Scientist: Our target is an AraC family transcriptional regulator from Klebsiella variicola, a DNA-binding protein by family, and the sequence may be only one domain of it. The binder is an antibody Fv, numbered sequentially along each chain rather than by an antibody scheme.
Target: MQHHVPLSDSIISNSQTLVNSAIQYIYQNIKNNISVYDISEYLQVSRQYVHRIFKKQTGMTVNTFISHKKNRICDDGYHPRY
Starting design: VH: EVQLVESGGGLIQPGGSLRLSCAASGFTFSSYAMSWVRQAPGKGLEWVSVIWRRGTIYYADSVKGRFTISRDNSKNTLYLQMSSLRAEDTAVYYCARTDFIALAYWGQGTMVTVSS VL: DIQMTQSPFTLSASVGDRVTITCRASQSIYLNVNWYQQKPGKAPKLLIYANNNLLSGVPSRFSGSESGTDFTLTISSLQPEDFATYYCQQHSSTSITFGQGTKVEIK

This is the structural model for those sequences.
Amino acid sequence: MQHHVPLSDSIISNSQTLVNSAIQYIYQNIKNNISVYDISEYLQVSRQYVHRIFKKQTGMTVNTFISHKKNRICDDGYHPRY
Amino acid sequence: EVQLVESGGGLIQPGGSLRLSCAASGFTFSSYAMSWVRQAPGKGLEWVSVIWRRGTIYYADSVKGRFTISRDNSKNTLYLQMSSLRAEDTAVYYCARTDFIALAYWGQGTMVTVSS
Amino acid sequence: DIQMTQSPFTLSASVGDRVTITCRASQSIYLNVNWYQQKPGKAPKLLIYANNNLLSGVPSRFSGSESGTDFTLTISSLQPEDFATYYCQQHSSTSITFGQGTKVEIK
């Protein structure tokens, strides 16, 4: 097993907190263009680490998640919370 | 040990300008967003500005157009250039390391007094 | 901007009391709220991040919770060293907003 992305300096290194905050960022910015780069800048971690922890927790890539939420908002007029 | 040391505060007349500095040590400065937060005497905390590690900047509405945040990663230093100062800008100014959602470490603050 | 309405403004309590401080967000979808302690003449210190995560070294009598737009800091058994002012703070991707503060005074 390969050891990745030490977050040794930050007080916030829990991957569940990081992914939950990424999801919050996506919903807060869903009307704009959002990239993995923007999320990695916000979380102050690498893009590779964002990809890994996001897929592990949600079962989908960041880009798929963003696309799915944009399509649901457009189709239904809902702001998804689930 | 994380340390943040603000300097550059003082007494200035309304309409004047002042530059604050925050010297950082004990962490990789370029890896963190940095914020300024102020506190008027006897009052609560007011966020002023944040600069993200790749240079994205946000300001509180109360200071937009008058204050400029910047950073020099080669010197491990955060700056706040203040201009068109008003009496309501009188406050202790704190610099803080921003661990994405939280203001994790704070300096001791530097006092800015804007008075005729 | 998201406004954070903190209550009460001042709270008097005895050692051993359970103390509850509340912040209400003016609008809240996907909000992280942090809590800070400030003693007179000192910089604030972070206690709790992301609603309910206790910072290492903070006593376990401190806890945070959320329900809807209400965010709560609880001190389960107040100690003399907990005399301080407490601030909530929200962090969105573009803004940071503090509550007005709650001064906790020991009777």
Where does the binder sit?

Colleague: On a mixed surface. Target helices supply Leu18, Ser21, Gln24, Tyr25, Gln28, Tyr37, Glu41, Tyr42 and Leu43; loops add Asp9 to Asn14 and Gln44. So there are greasy patches, many polar groups and an acidic spot at Glu41. The heavy-chain covers Glu41, Gln44 and the Asp9 loop, while the light-chain leans towards Gln24 and Gln28. Structures and outcomes alike are computed, not measured: a model predicts each interface and judges binding from it.

Scientist: First round: heavy-chain F100G with light-chain N53Q. Does the pair help or hurt?

Colleague: Neither, by the prediction, so the working design stays. Heavy-chain Phe100, in CDR-H3, packs against target Ile12, Leu18, Ser21, Tyr42, Leu43 and Gln44. Gly100 has no side chain and only grazes four of them. Light-chain residue 53 touches Thr17 lightly either way. The contacts don't explain why so much lost packing costs nothing.

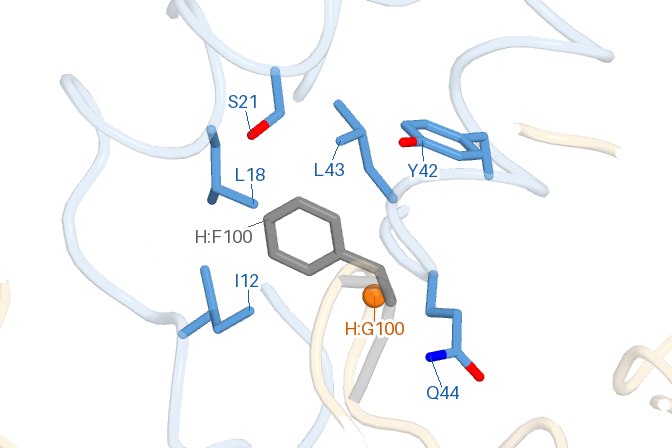
Heavy-chain F100G, old side chain gray and new one orange, with target Ile12, Leu18, Ser21, Tyr42, Leu43 and Gln44 in blue. These views use one predicted model apiece and draw its polar contacts as dashes; a bond that most other predictions lack is treated as absent in the text.

Scientist: Is the heavy-chain Y32F with light-chain S93L variant predicted to strengthen or weaken binding to the target?

Colleague: Neither; predicted binding stays about the same, and nothing carries forward. In CDR-H1, Phe32 keeps Tyr32's packing on target Asp9 and Ser10 but loses the hydrogen bonds to their backbone. In CDR-L3, Leu93 still lies against Tyr25 and now Asn29, without Ser93's hydrogen bonds to Gln28 and Asn29. Perhaps the retained packing offsets the lost polar contacts.

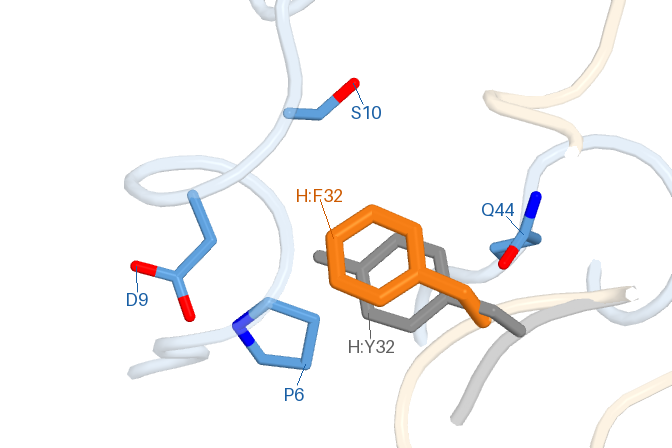
Heavy-chain Y32F beside target Pro6, Asp9, Ser10 and Gln44.

Scientist: I'm deciding whether to order the variant with heavy-chain R53N/R54N and light-chain L55P. Does it bind better or worse than the working design?

Colleague: Far worse, by the prediction; the working design stands. Both CDR-H2 arginines form salt bridges with target Glu41. Arg53 also bonds to the backbone of Ser40, Gln44 and Val45, and Arg54 to Tyr37. Light-chain Leu55 packs against Ile11. The model finds no reliable placement for the variant. Losing two positive charges beside an acid is a likely contributor, though the proline can't be excluded.

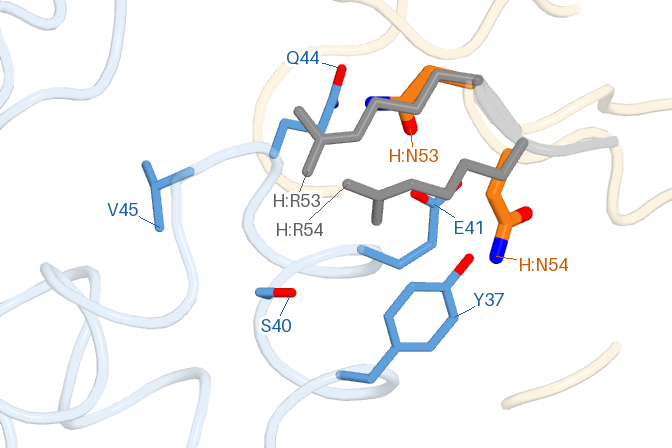
Heavy-chain R53N/R54N laid onto the earlier design's pose, near target Tyr37, Ser40, Glu41, Gln44 and Val45.

Scientist: How's binding affected by heavy-chain R54E/D99K with light-chain Y49G/S92G?

Colleague: Very negatively, in the model, so all four mutations are dropped. R54E puts an acid where Arg54 pairs with target Glu41, and like charges repel. Heavy-chain Asp99, in CDR-H3, hydrogen-bonds to Ser10 and the backbone of Ile11; light-chain Tyr49 packs on Ile12, and Ser92 makes only light contact. Again the predicted pose is unreliable, and the round can't divide the blame.

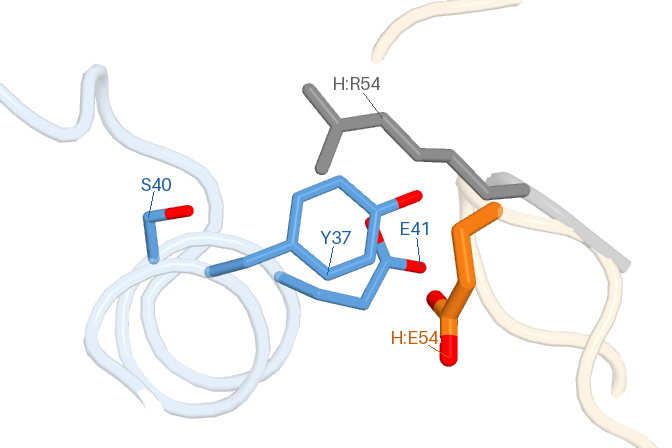
Heavy-chain R54E laid onto the earlier design's pose, near target Tyr37, Ser40 and Glu41.

Scientist: Does heavy-chain Y32G/R97L improve complementarity at the interface with the target?

Colleague: No, predicted binding worsens, and the working design is unchanged. Tyr32 packs on target Asp9 and Ser10 and bonds to their backbone; Arg97, in CDR-H3, also bonds to the backbone of Asp9. Glycine has no side chain to pack, and leucine can't make a side-chain hydrogen bond, so the hold on this loop probably loosens. The model offers no dependable pose to confirm it.

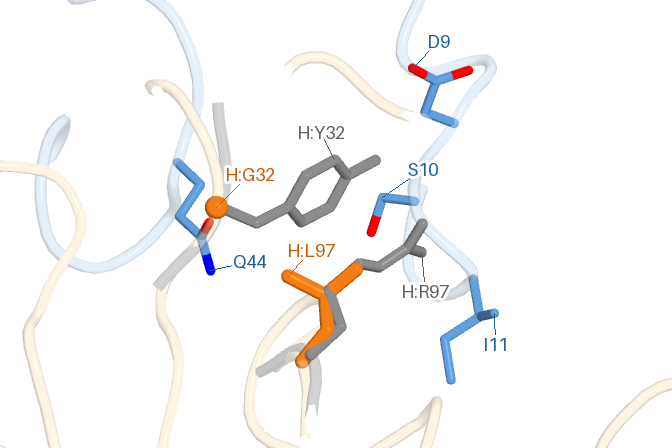
Heavy-chain Y32G/R97L laid onto the earlier design's pose, near target Asp9, Ser10, Ile11 and Gln44.

Scientist: What's the likely effect of heavy-chain R53K/Y105L with light-chain Y30F?

Colleague: Likely a loss in binding, so none is kept. Lys53 holds on to Gln44 but gives up the salt bridge with target Glu41 and the bonds to the backbone of Ser40 and Val45. Leu105 loses Tyr105's packing on Ile11. In CDR-L1, Phe30 keeps Gln24 and Tyr27 but loses Arg81 and the bond to the backbone of Pro80. Fewer polar contacts overall may explain the drop, with no single culprit.

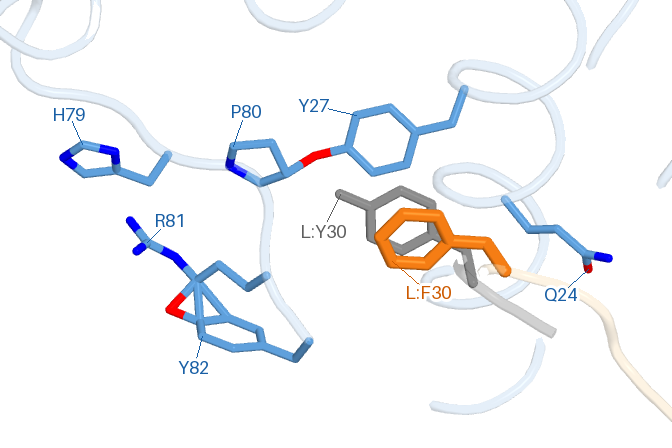
Light-chain Y30F near target Gln24, Tyr27, His79, Pro80, Arg81 and Tyr82.

Scientist: Do heavy-chain F29V/A33Y/W52F and light-chain I29F, taken together, help or hurt?

Colleague: They hurt, in the prediction, and the working design holds. Tyr33, in CDR-H1, actually gains contacts with target Glu41, Tyr42 and Gln44. But Phe52 only brushes Glu41, where Trp52 packs on Tyr42 and Gln44, and heavy-chain Tyr32 loses most of its grip on Asp9 and Ser10. Perhaps the bulky Tyr33 crowds its neighbours. Light-chain Phe29 reaches Arg81, and heavy-chain residue 29 has no steady contact before or after.

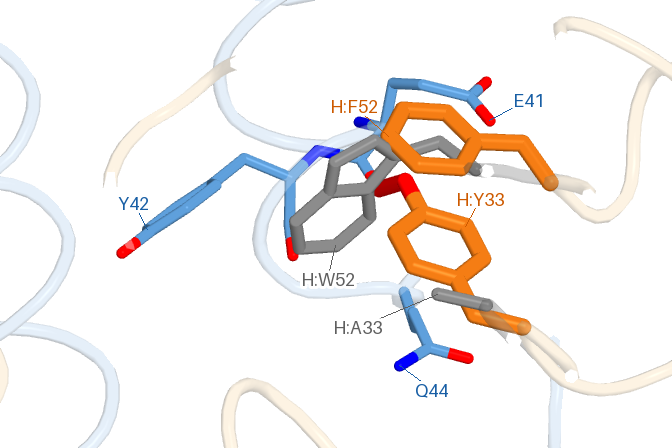
Heavy-chain A33Y/W52F near target Glu41, Tyr42 and Gln44.

Scientist: Is the variant with heavy-chain A33K and light-chain I29F/L31T predicted to strengthen or weaken binding?

Colleague: Predicted to strengthen it, and it becomes the working design. Ala33 offers only a backbone hydrogen bond to target Gln44. The Lys33 side chain bonds to the backbone of Tyr42 and packs on Tyr42 and Gln44. Its positive charge also plausibly suits a site containing Glu41. Light-chain Phe29 now packs on Tyr27, while Thr31 touches Gln24 as lightly as Leu31 does. The three mutations aren't separated.

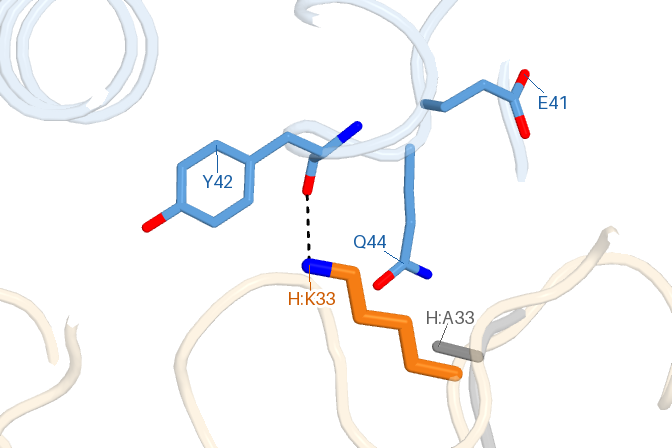
Heavy-chain A33K near target Glu41, Tyr42 and Gln44.

Scientist: I'm deciding whether to order heavy-chain W52Y/T98I with light-chain Y49L/T94D. Better or worse than the working design?

Colleague: Better; predicted binding improves, and all four carry forward. Tyr52 packs on target Glu41 and Tyr42 just as Trp52 does, so a smaller aromatic ring seems to suffice. Ile98 makes a backbone hydrogen bond to Gln44. On the light-chain, Leu49 gives up packing on Ile12, and Asp94 lightly meets Gln28. The contacts don't show which mutation matters most.

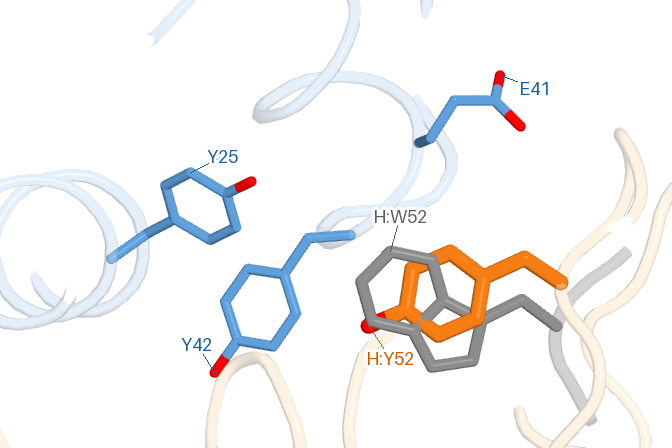
Heavy-chain W52Y near target Tyr25, Glu41 and Tyr42.

Scientist: How's binding affected by heavy-chain F100Y with light-chain Y30I?

Colleague: Positively, the model says, and this is the new working design. Tyr100 keeps Phe100's packing on target Ser13, Thr17, Leu18, Ser21 and Leu43, and adds hydrogen bonds to Ser21 and the backbone of Thr17. An aromatic ring with a polar group plausibly suits this half-greasy, half-polar pocket. Light-chain Ile30 gives up most of Tyr30's packing, so the gain probably lies elsewhere, though the pair isn't tested apart.

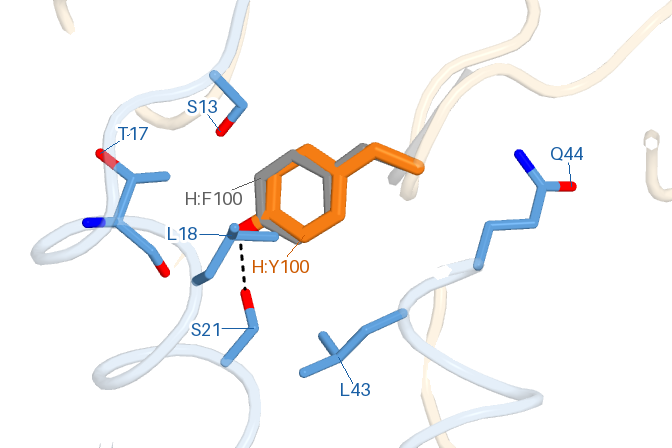
Heavy-chain F100Y near target Ser13, Thr17, Leu18, Ser21, Leu43 and Gln44.

Scientist: Does heavy-chain R54L with light-chain F29Q improve complementarity at the interface?

Colleague: No, predicted binding worsens greatly, and the working design stays. Leu54 packs on target Tyr37 and Glu41, so contact isn't lacking, but the positive charge beside Glu41 is gone, which probably matters. Light-chain Gln29 still packs on Gln28, as Phe29 does. The whole pose shifts, and heavy-chain Asp99 loses its bond to the backbone of Ile11.

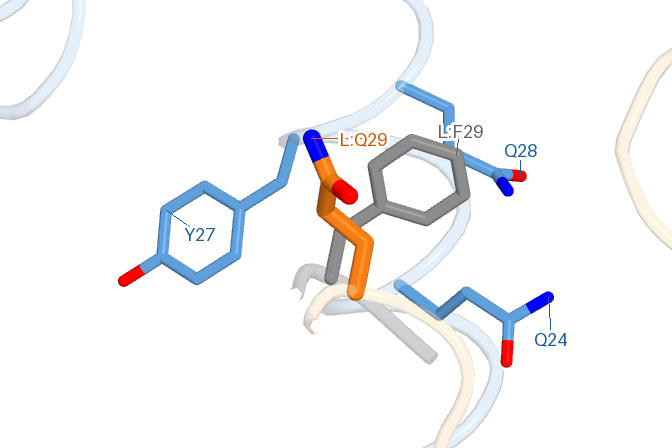
Light-chain F29Q near target Gln24, Tyr27 and Gln28.

Scientist: What's the likely effect of heavy-chain Y32I with light-chain L49G/L55P/S93Y?

Colleague: Likely no real change, so the working design remains. Ile32 loses Tyr32's packing on target Leu7, Gly49 and Pro55 have no steady contact, and Leu55's packing on Ile11 disappears. Against that, light-chain Tyr93 spreads over Tyr25, Gln28, Asn29 and Tyr42, keeping a hydrogen bond to Asn29. The larger aromatic side chain may compensate within a shifted pose.

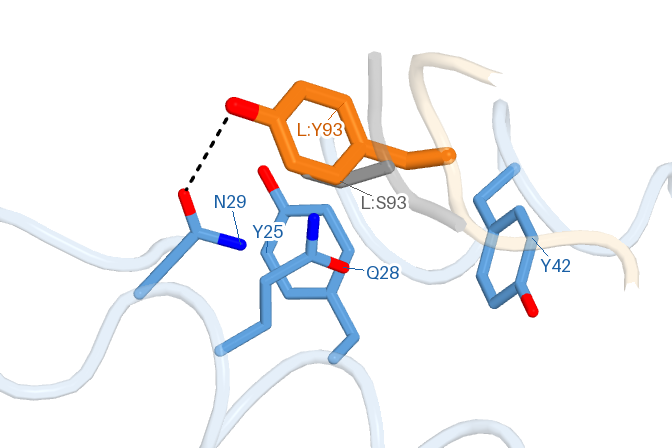
Light-chain S93Y near target Tyr25, Gln28, Asn29 and Tyr42.

Scientist: Does heavy-chain T56M/L103F help or hurt?

Colleague: Neither, as predicted, and neither mutation is kept. Met56, in CDR-H2, newly packs on target Glu41, where Thr56 has no steady contact; residue 103, in CDR-H3, has none before or after. An uncharged side chain against an acid probably adds little.

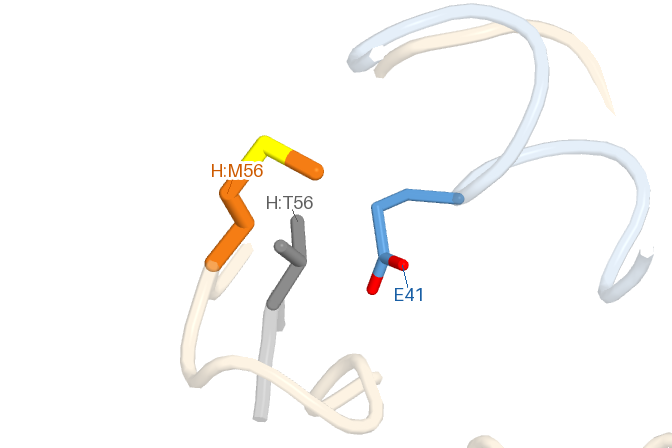
Heavy-chain T56M near target Glu41.

Scientist: Is heavy-chain K33L/R97N with light-chain H91L predicted to strengthen or weaken binding?

Colleague: Predicted to weaken it, by a lot; the working design stands. Leu33 keeps the backbone bond to target Gln44 and the packing there, but can't replace lysine's side-chain bond to the backbone of Tyr42. Asn97 loses Arg97's light touch on Asp9 and Ser10. Light-chain Leu91 keeps His91's contacts with Tyr42. Losing two positive charges near an acidic site may contribute, but the pose also shifts.

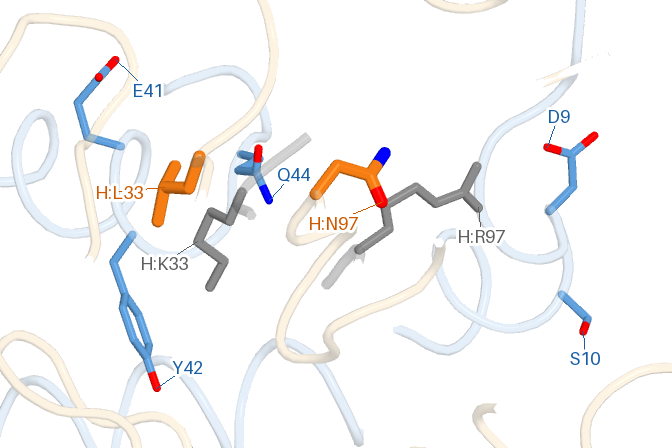
Heavy-chain K33L/R97N near target Asp9, Ser10, Glu41, Tyr42 and Gln44.

Scientist: I'm deciding whether to order heavy-chain Y32W/K33R/Y52D/Y100R. Does it bind better or worse?

Colleague: Far worse, by the prediction, so the working design stays. Arg33 preserves Lys33's contacts, and Trp32 moves from target Leu7 to Val5 and Asp9. Asp52 replaces an aromatic ring with a negative charge close to Glu41, a likely penalty. Arg100 finds new partners but loses Tyr100's contacts with Ser13, Thr17 and Ser21. The mutations can't be ranked separately.

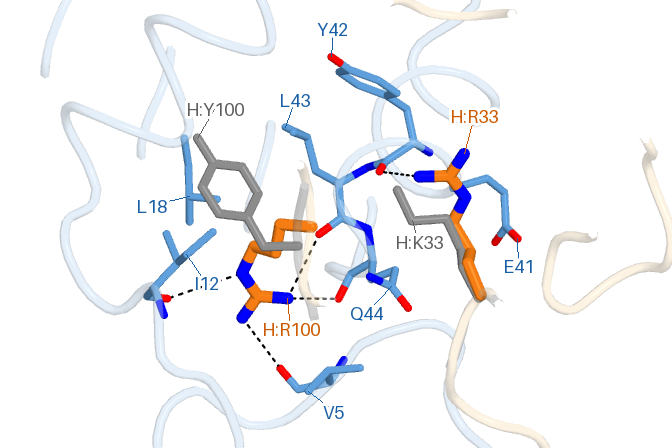
Heavy-chain K33R/Y100R near target Val5, Ile12, Leu18, Glu41, Tyr42, Leu43 and Gln44.

Scientist: Which design is best overall, then?

Colleague: The one from the F100Y/Y30I round, predicted to bind far better than the start. It carries heavy-chain A33K/W52Y/T98I/F100Y and light-chain I29F/Y30I/L31T/Y49L/T94D.
Final design: VH: EVQLVESGGGLIQPGGSLRLSCAASGFTFSSYKMSWVRQAPGKGLEWVSVIYRRGTIYYADSVKGRFTISRDNSKNTLYLQMSSLRAEDTAVYYCARIDYIALAYWGQGTMVTVSS VL: DIQMTQSPFTLSASVGDRVTITCRASQSFITNVNWYQQKPGKAPKLLILANNNLLSGVPSRFSGSESGTDFTLTISSLQPEDFATYYCQQHSSDSITFGQGTKVEIK

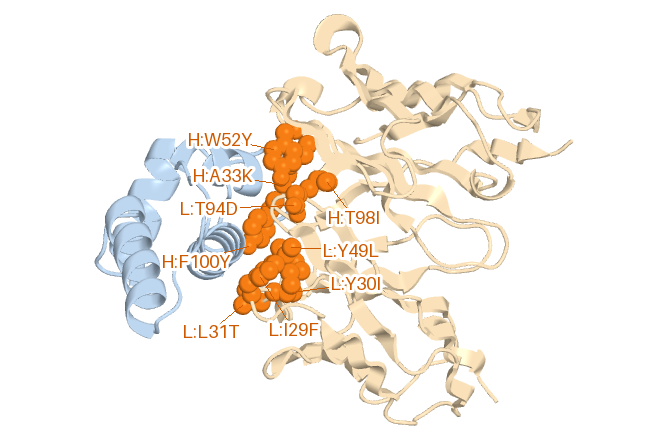
The whole final complex, target pale blue and binder pale orange, with side chains that differ from the start as orange spheres.

Scientist: So what does this target want from a binder?

Colleague: The predictions favor positive charge around target Glu41. Heavy-chain Arg54 is the steadiest case: asparagine, glutamate and leucine there all fall in rounds that do far worse, though always with other mutations. Arg53 looks similar, since even lysine sits in a losing set. At 33, lysine appears in a winning set, and arginine keeps its contacts.

At heavy-chain 52, keep tyrosine and avoid acid; phenylalanine loses contact, so not any ring will do. At 100, tyrosine suits the pocket of Thr17, Leu18, Ser21 and Leu43 best, although glycine's neutral result warns against treating packing there as essential. Heavy-chain 32 tolerates phenylalanine and perhaps isoleucine, but glycine sits in a losing pair. Keep Asp99 for the Ile11 loop; its one replacement, lysine, comes in a round that fails badly.

The light-chain seems more forgiving: position 93, facing Tyr25, Gln28 and Asn29, accepts serine, leucine or tyrosine with little predicted change. Above all, avoid negative charge near Glu41, and don't count contacts alone, because several variants gain them and still lose.